# Reading a nanobody's interface with a SiaC family protein

The surface our nanobody covers is mostly helical, with greasy methionine, isoleucine and phenylalanine side chains lying among lysines and acidic residues. It belongs to a SiaC family regulatory phosphoprotein domain-containing protein from Desulfosporosinus.

Target sequence: MERLFIKESKSTPLVDFDSDKGLLVLKGQSYPEDPFAFFKPIIEWVKEYLASNPKTVSLEFTLTYINTSSSKCIMMLLDILEESFDKGLTIDLKWFCNEENEYEQECAQEFQEDYTFPFEIVLV

Starting nanobody: QVQLVESGGGLVQAGDSLRLACAASGISVDRLWIGWFRQAPGKEREYIARIIAFEGATYYADSVKGRYTISRDNAKNTAYLQMNSLKPEDTANYYCAAVLYTFDGTTESDYDYWGQGTQVTVSS

Nothing here is measured: every structure and every effect on binding comes from a model. Numbering runs sequentially along each chain, without an antibody scheme. Each candidate is made from, and compared with, the best design so far, which we call the parent.

## CDR3 and CDR1 against the helices

If we make D30N and Y101F in the binder, do we lose affinity? Yes, predicted affinity falls sharply. In the parent, Y101 of CDR3 rests against target I43 and E44 and has a backbone hydrogen bond to K47, while D30 of CDR1 has no lasting contact. The candidate cannot be placed reliably on the target, and we cannot tell which substitution is responsible.

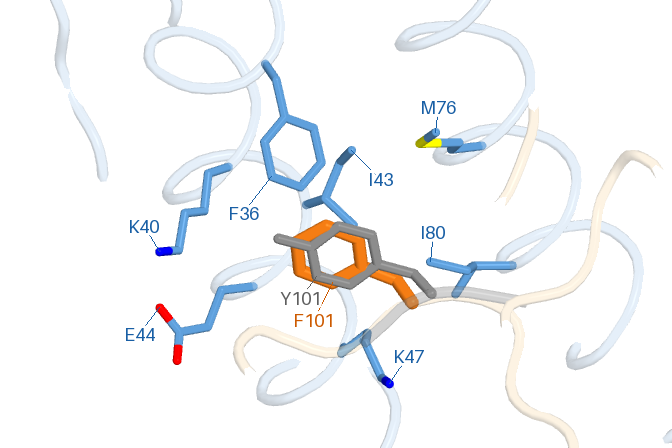
Y101F, with the old side chain in gray, the new in orange, and target residues including I43, E44 and K47 in blue. In every panel, a dashed line is a polar contact in that particular model; some don't hold up in repeat predictions, and the text doesn't count them.

Were the binder to carry I34V with Y101F, how would it fare? Likely far worse than the parent. Binder I34, in CDR1, has no steady hold on the target, yet again no dependable binding arrangement emerges. The shared Y101F invites suspicion, but neither candidate tests it alone.

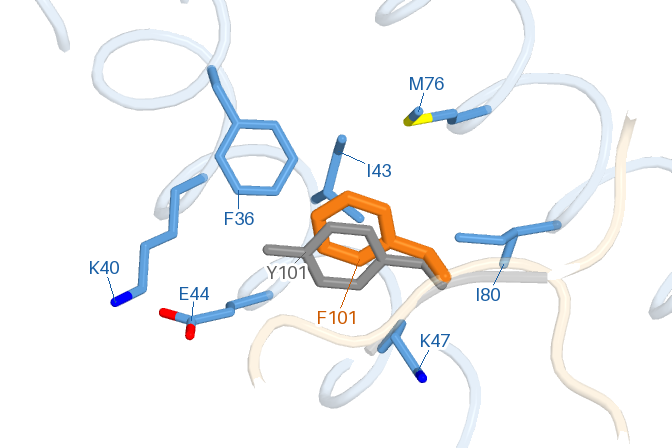
Y101F among target F36, K40, I43, E44 and K47.

Does F103D, in CDR3, leave the target bound more firmly? Yes, more firmly in the prediction, and this candidate becomes the parent. The phenylalanine lay against target K40. An aspartate might suit that lysine, but its only evident interaction here is an unfavorable approach to target E44, so the contacts do not explain the gain.

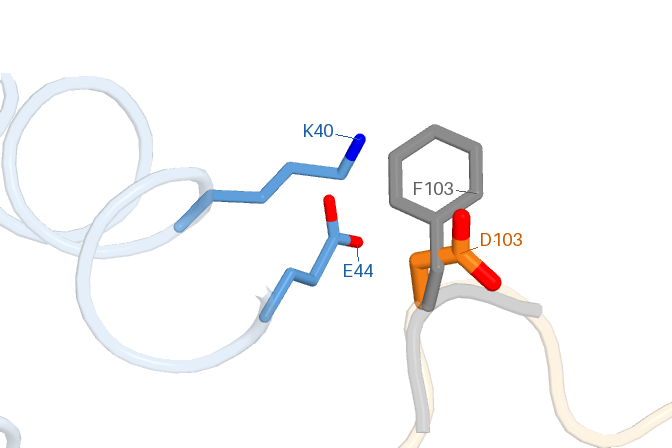
F103D beside target K40 and E44.

Is a candidate with Y101F and T107K worse at binding than this new parent? No, it is predicted to be better, and both substitutions carry forward. Binder Y101 contacted target F36, I43, E44 and K47, hydrogen bonding to E44. F101 instead nestles against F36, K40, I43 and M76, with a backbone hydrogen bond to K47. Binder position 107 makes no steady contact either way.

Without its hydroxyl, the ring may sit more comfortably in this greasy patch. But Y101F also appeared in two losing candidates, so any benefit seems to depend on the substitutions around it.

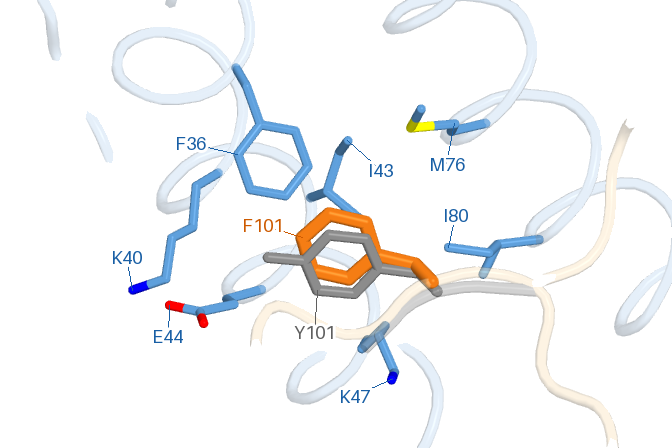
Y101F with target F36, K40, I43, E44, K47 and M76.

## The methionine patch and its charged borders

Better, worse or a tie: what would you call W33F with I52T? Better, by prediction, and both join the parent. In CDR1, W33 touched target F36 and M76, whereas the smaller F33 touches only M76. Position 52, in CDR2, has no steady contact before or after, but nearby binder E55 gains a salt bridge to target K72. Perhaps the smaller side chains let the loops settle differently, though neither can take the credit alone.

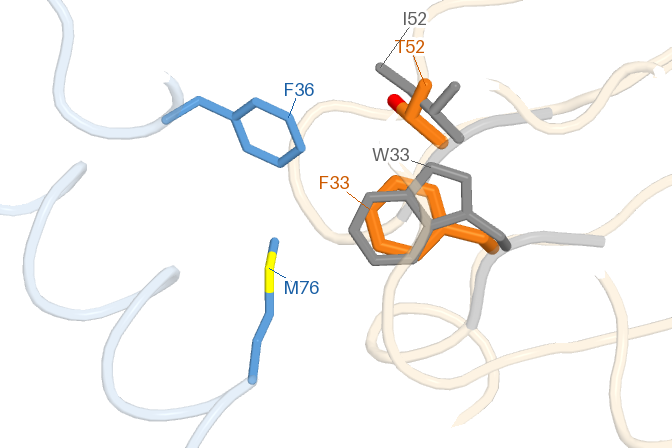
W33F and I52T, shown with target F36 and M76.

How does R31K with D103W look for binding? Very poor: predicted binding deteriorates greatly, and no trustworthy placement remains. Consider what is replaced. Binder R31, in CDR1, lies on target M75, forms salt bridges to D79 and D114, and hydrogen bonds to Y115. Binder D103, though still near target E44, now touches F36 and forms a salt bridge to K40. Lysine lacks arginine's broad array of hydrogen bond donors, and tryptophan cannot form a salt bridge, so either change could hurt.

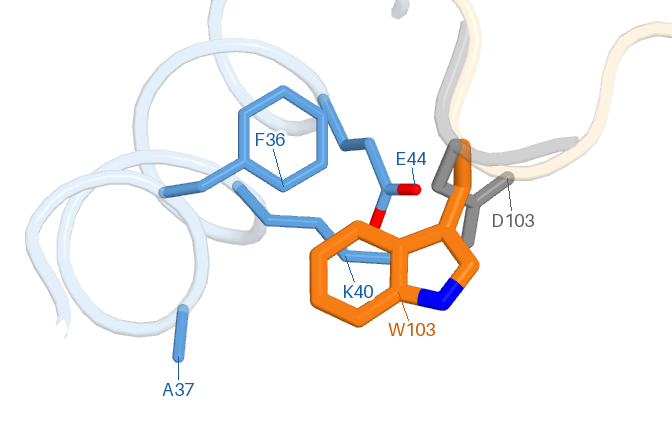
D103W near target F36, A37, K40 and E44, with the candidate laid onto the parent's pose.

If we make F54L in CDR2, do we lose affinity? Yes, computed affinity drops steeply. The phenylalanine spans target K72, M75 and M76, while leucine keeps K72 and M76 but loses M75. Both are hydrophobic, so the patch probably needs the reach and flat face of a ring.

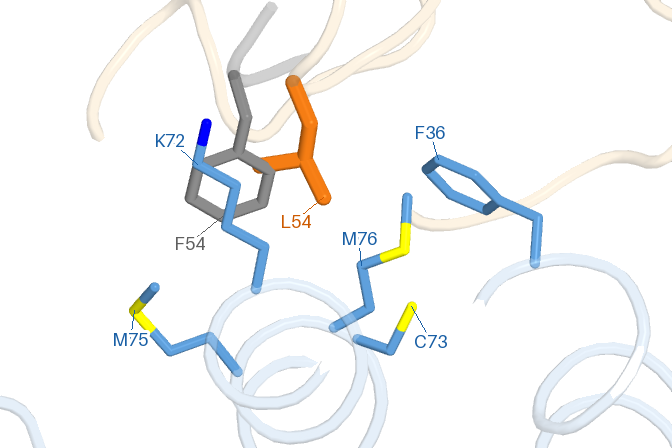
F54L beside target K72, M75 and M76.

Were the binder to carry T102N, how would it compare? Likely on par with the parent, which stays as it is. Threonine and asparagine each only graze target F36, suggesting that this CDR3 side chain contributes little.

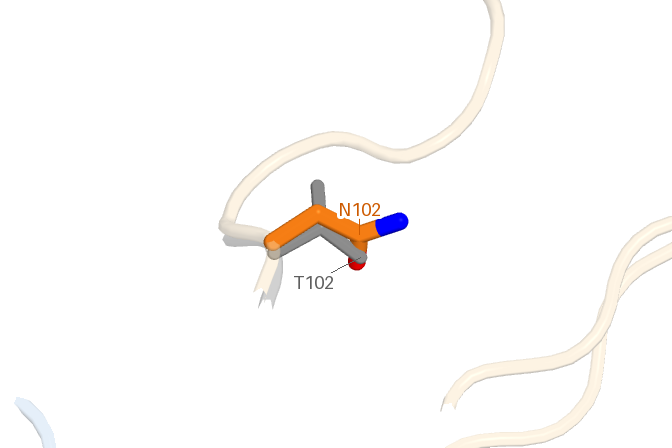
T102N, with no target residue close enough to be drawn.

Does R31F give a firmer hold on the target? No, the modelled hold is much weaker, and the binder's position becomes uncertain. Phenylalanine might lie against target M75, but it cannot replace arginine's salt bridges to D79 and D114 or its hydrogen bond to Y115. Because this substitution comes alone, it is good evidence that R31 matters.

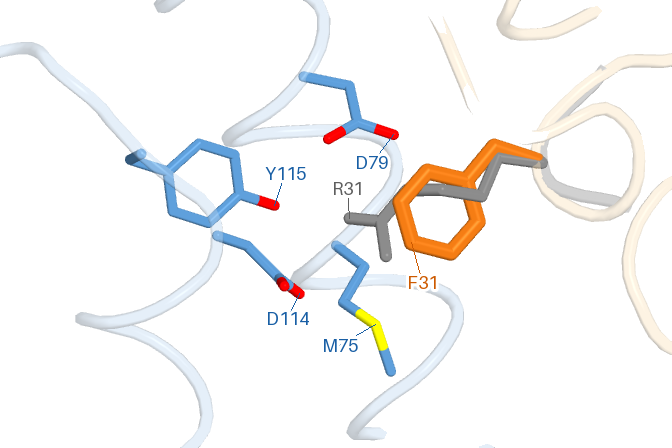
R31F near target M75, D79, D114 and Y115, with the candidate laid onto the parent's pose.

## Across the footprint, from CDR1 to the base of CDR3

Is the candidate with F54Y and Y113R worse at binding? Yes, it is predicted to be worse. Binder Y54 still covers target K72, M75 and M76, and at the base of CDR3, R113 trades tyrosine's hydrogen bond to target E83 for a salt bridge. These contacts look reasonable and leave the loss unexplained. A new charge pair does not guarantee a better design.

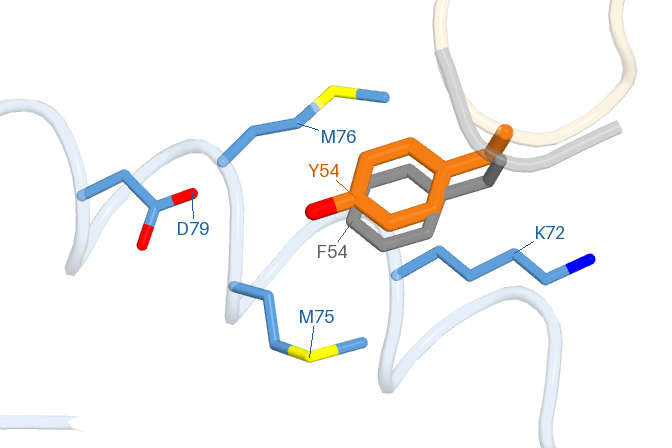
F54Y with target K72, M75, M76 and D79.

Would you call F54D with D103W better, worse or a tie? Far worse, according to the model, which finds no convincing way to seat it. Aspartate puts a charge where a ring covered the target's methionines, and tryptophan removes the acidic partner of target K40. Both are plausible costs, and we cannot separate them.

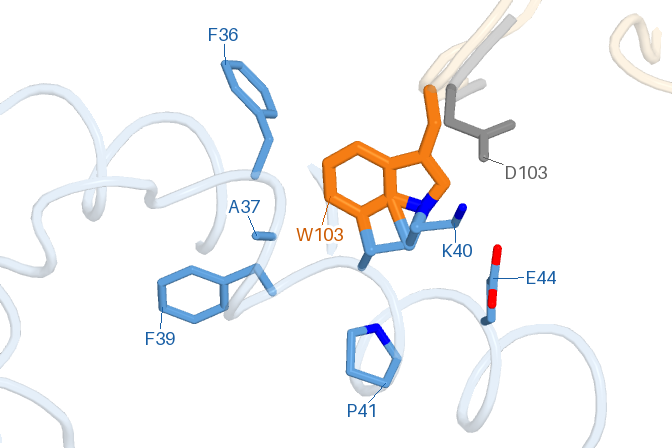
D103W among target F36, F39, K40 and E44.

How does R31N with Y113R look? Very poor, with a large predicted loss of binding and no well-defined complex. Asparagine is short and neutral, so it is unlikely to bridge target D79 and D114 as arginine does. The tyrosine that bonded to target E83 is gone too, and may account for part of the loss.

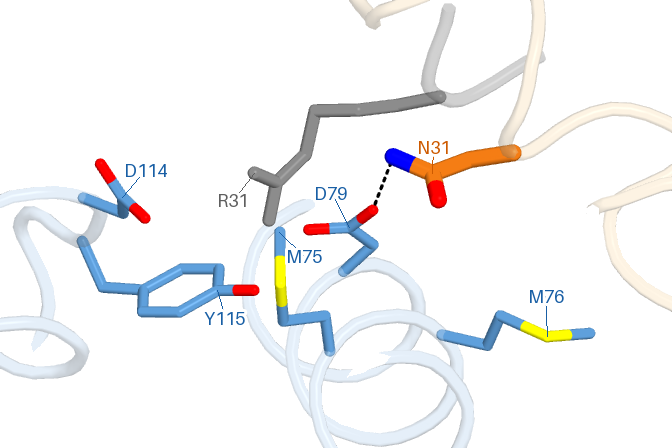
R31N beside target M75, D79, D114 and Y115.

If we make R31S and F54Y, does affinity suffer? Yes, expected affinity falls a long way, and the binder has no reliable orientation. Tyrosine at position 54 kept the ring's contacts in an earlier candidate, so suspicion leans toward serine, which has neither the length nor the charge to engage target D79 and D114. That remains an inference.

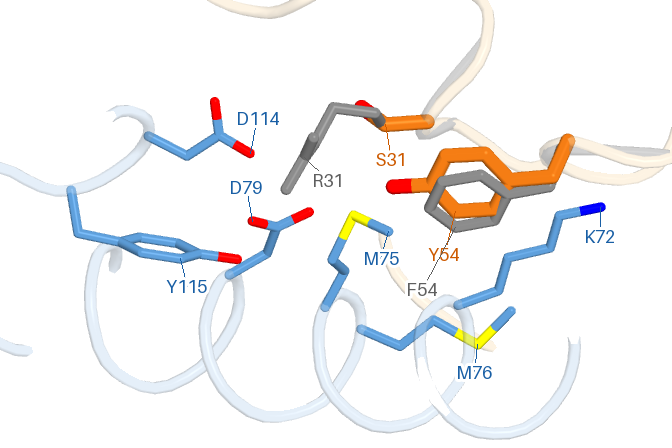
F54Y and R31S near target K72, M75, M76, D79, D114 and Y115, with the candidate laid onto the parent's pose.

Were the binder to carry E55S and F101Y, how would it fare? Likely worse than the parent. Binder S55 gives up the salt bridge to target K72. The restored Y101 hydrogen bonds to target E44 again and touches K47, but leaves K40. The lost charge pair, the shifted ring or both may outweigh the regained hydrogen bond.

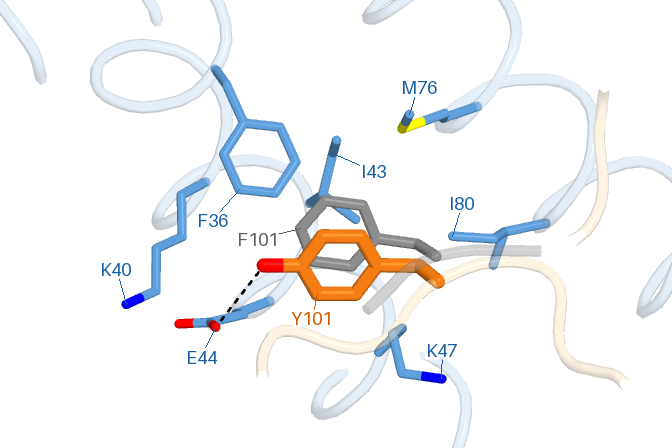
F101Y among target F36, K40, I43, E44, K47 and M76.

Does Y113P leave the target more firmly bound? No, far less firmly in the model. The hydrogen bond to target E83 disappears, and proline makes no lasting contact in its place. Proline also restricts the backbone, so it may distort the base of CDR3.

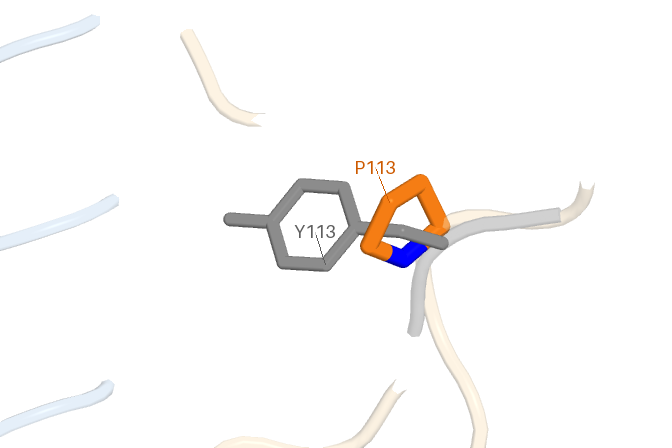
Y113P, with the parent laid onto the new pose and no target residue close enough to be drawn.

Is the candidate with D103F and D104E worse than the parent? Yes, its predicted binding is much worse. Binder F103 leans on target K40 but loses the salt bridge and the contact with F36, while binder position 104 has no steady contact in either form. The result agrees with the earlier gain from F103D, although D104E could contribute.

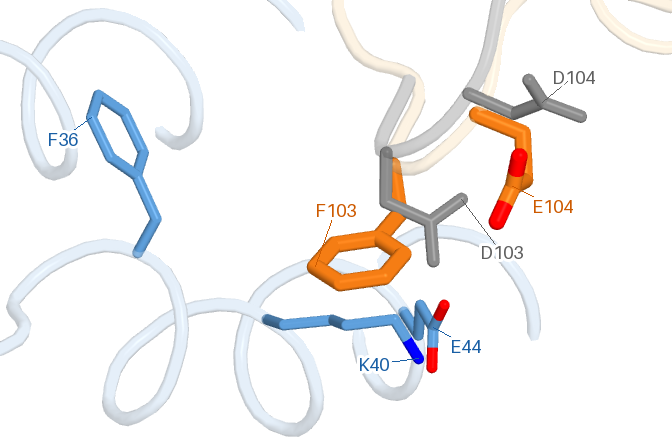
D103F and D104E, shown with target F36, K40 and E44.

## The whole interface

The best design carries W33F, I52T, Y101F, F103D and T107K. It is predicted to bind far better than the starting nanobody, and its interface is modelled with confidence.

Its sequence: QVQLVESGGGLVQAGDSLRLACAASGISVDRLFIGWFRQAPGKEREYIARITAFEGATYYADSVKGRYTISRDNAKNTAYLQMNSLKPEDTANYYCAAVLFTDDGTKESDYDYWGQGTQVTVSS

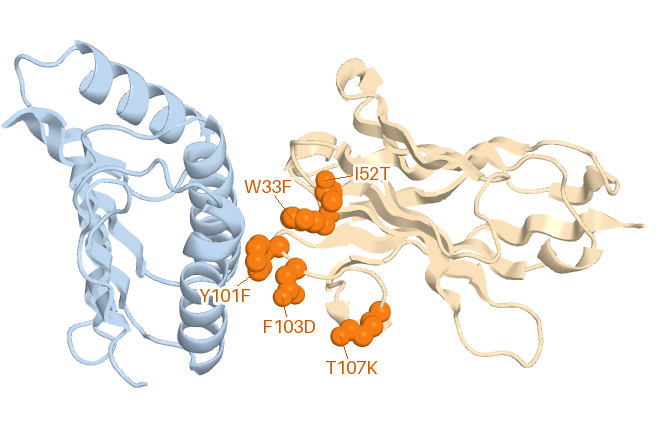
The final complex, with the target in pale blue, the binder in pale orange, and side chains that differ from the start as orange spheres.

So what does this target want? The predictions favor arginine at binder position 31, reaching target D79, D114 and Y115, and phenylalanine at 54, covering K72, M75 and M76. In the best design, binder F33 and F101 extend the hydrophobic contact around target M76, though neither was tested alone. Binder L100, never varied, rests on target D79, I80 and E83.

Around that center, the predictions favor acidic side chains facing the target's lysines: D103 by K40 and, less certainly, E55 by K72. They also favor tyrosine at binder position 113 for target E83, while position 102 accepts threonine or asparagine. They argue against replacing R31, removing the ring at 54, placing a bulky aromatic at 103, or introducing proline at 113.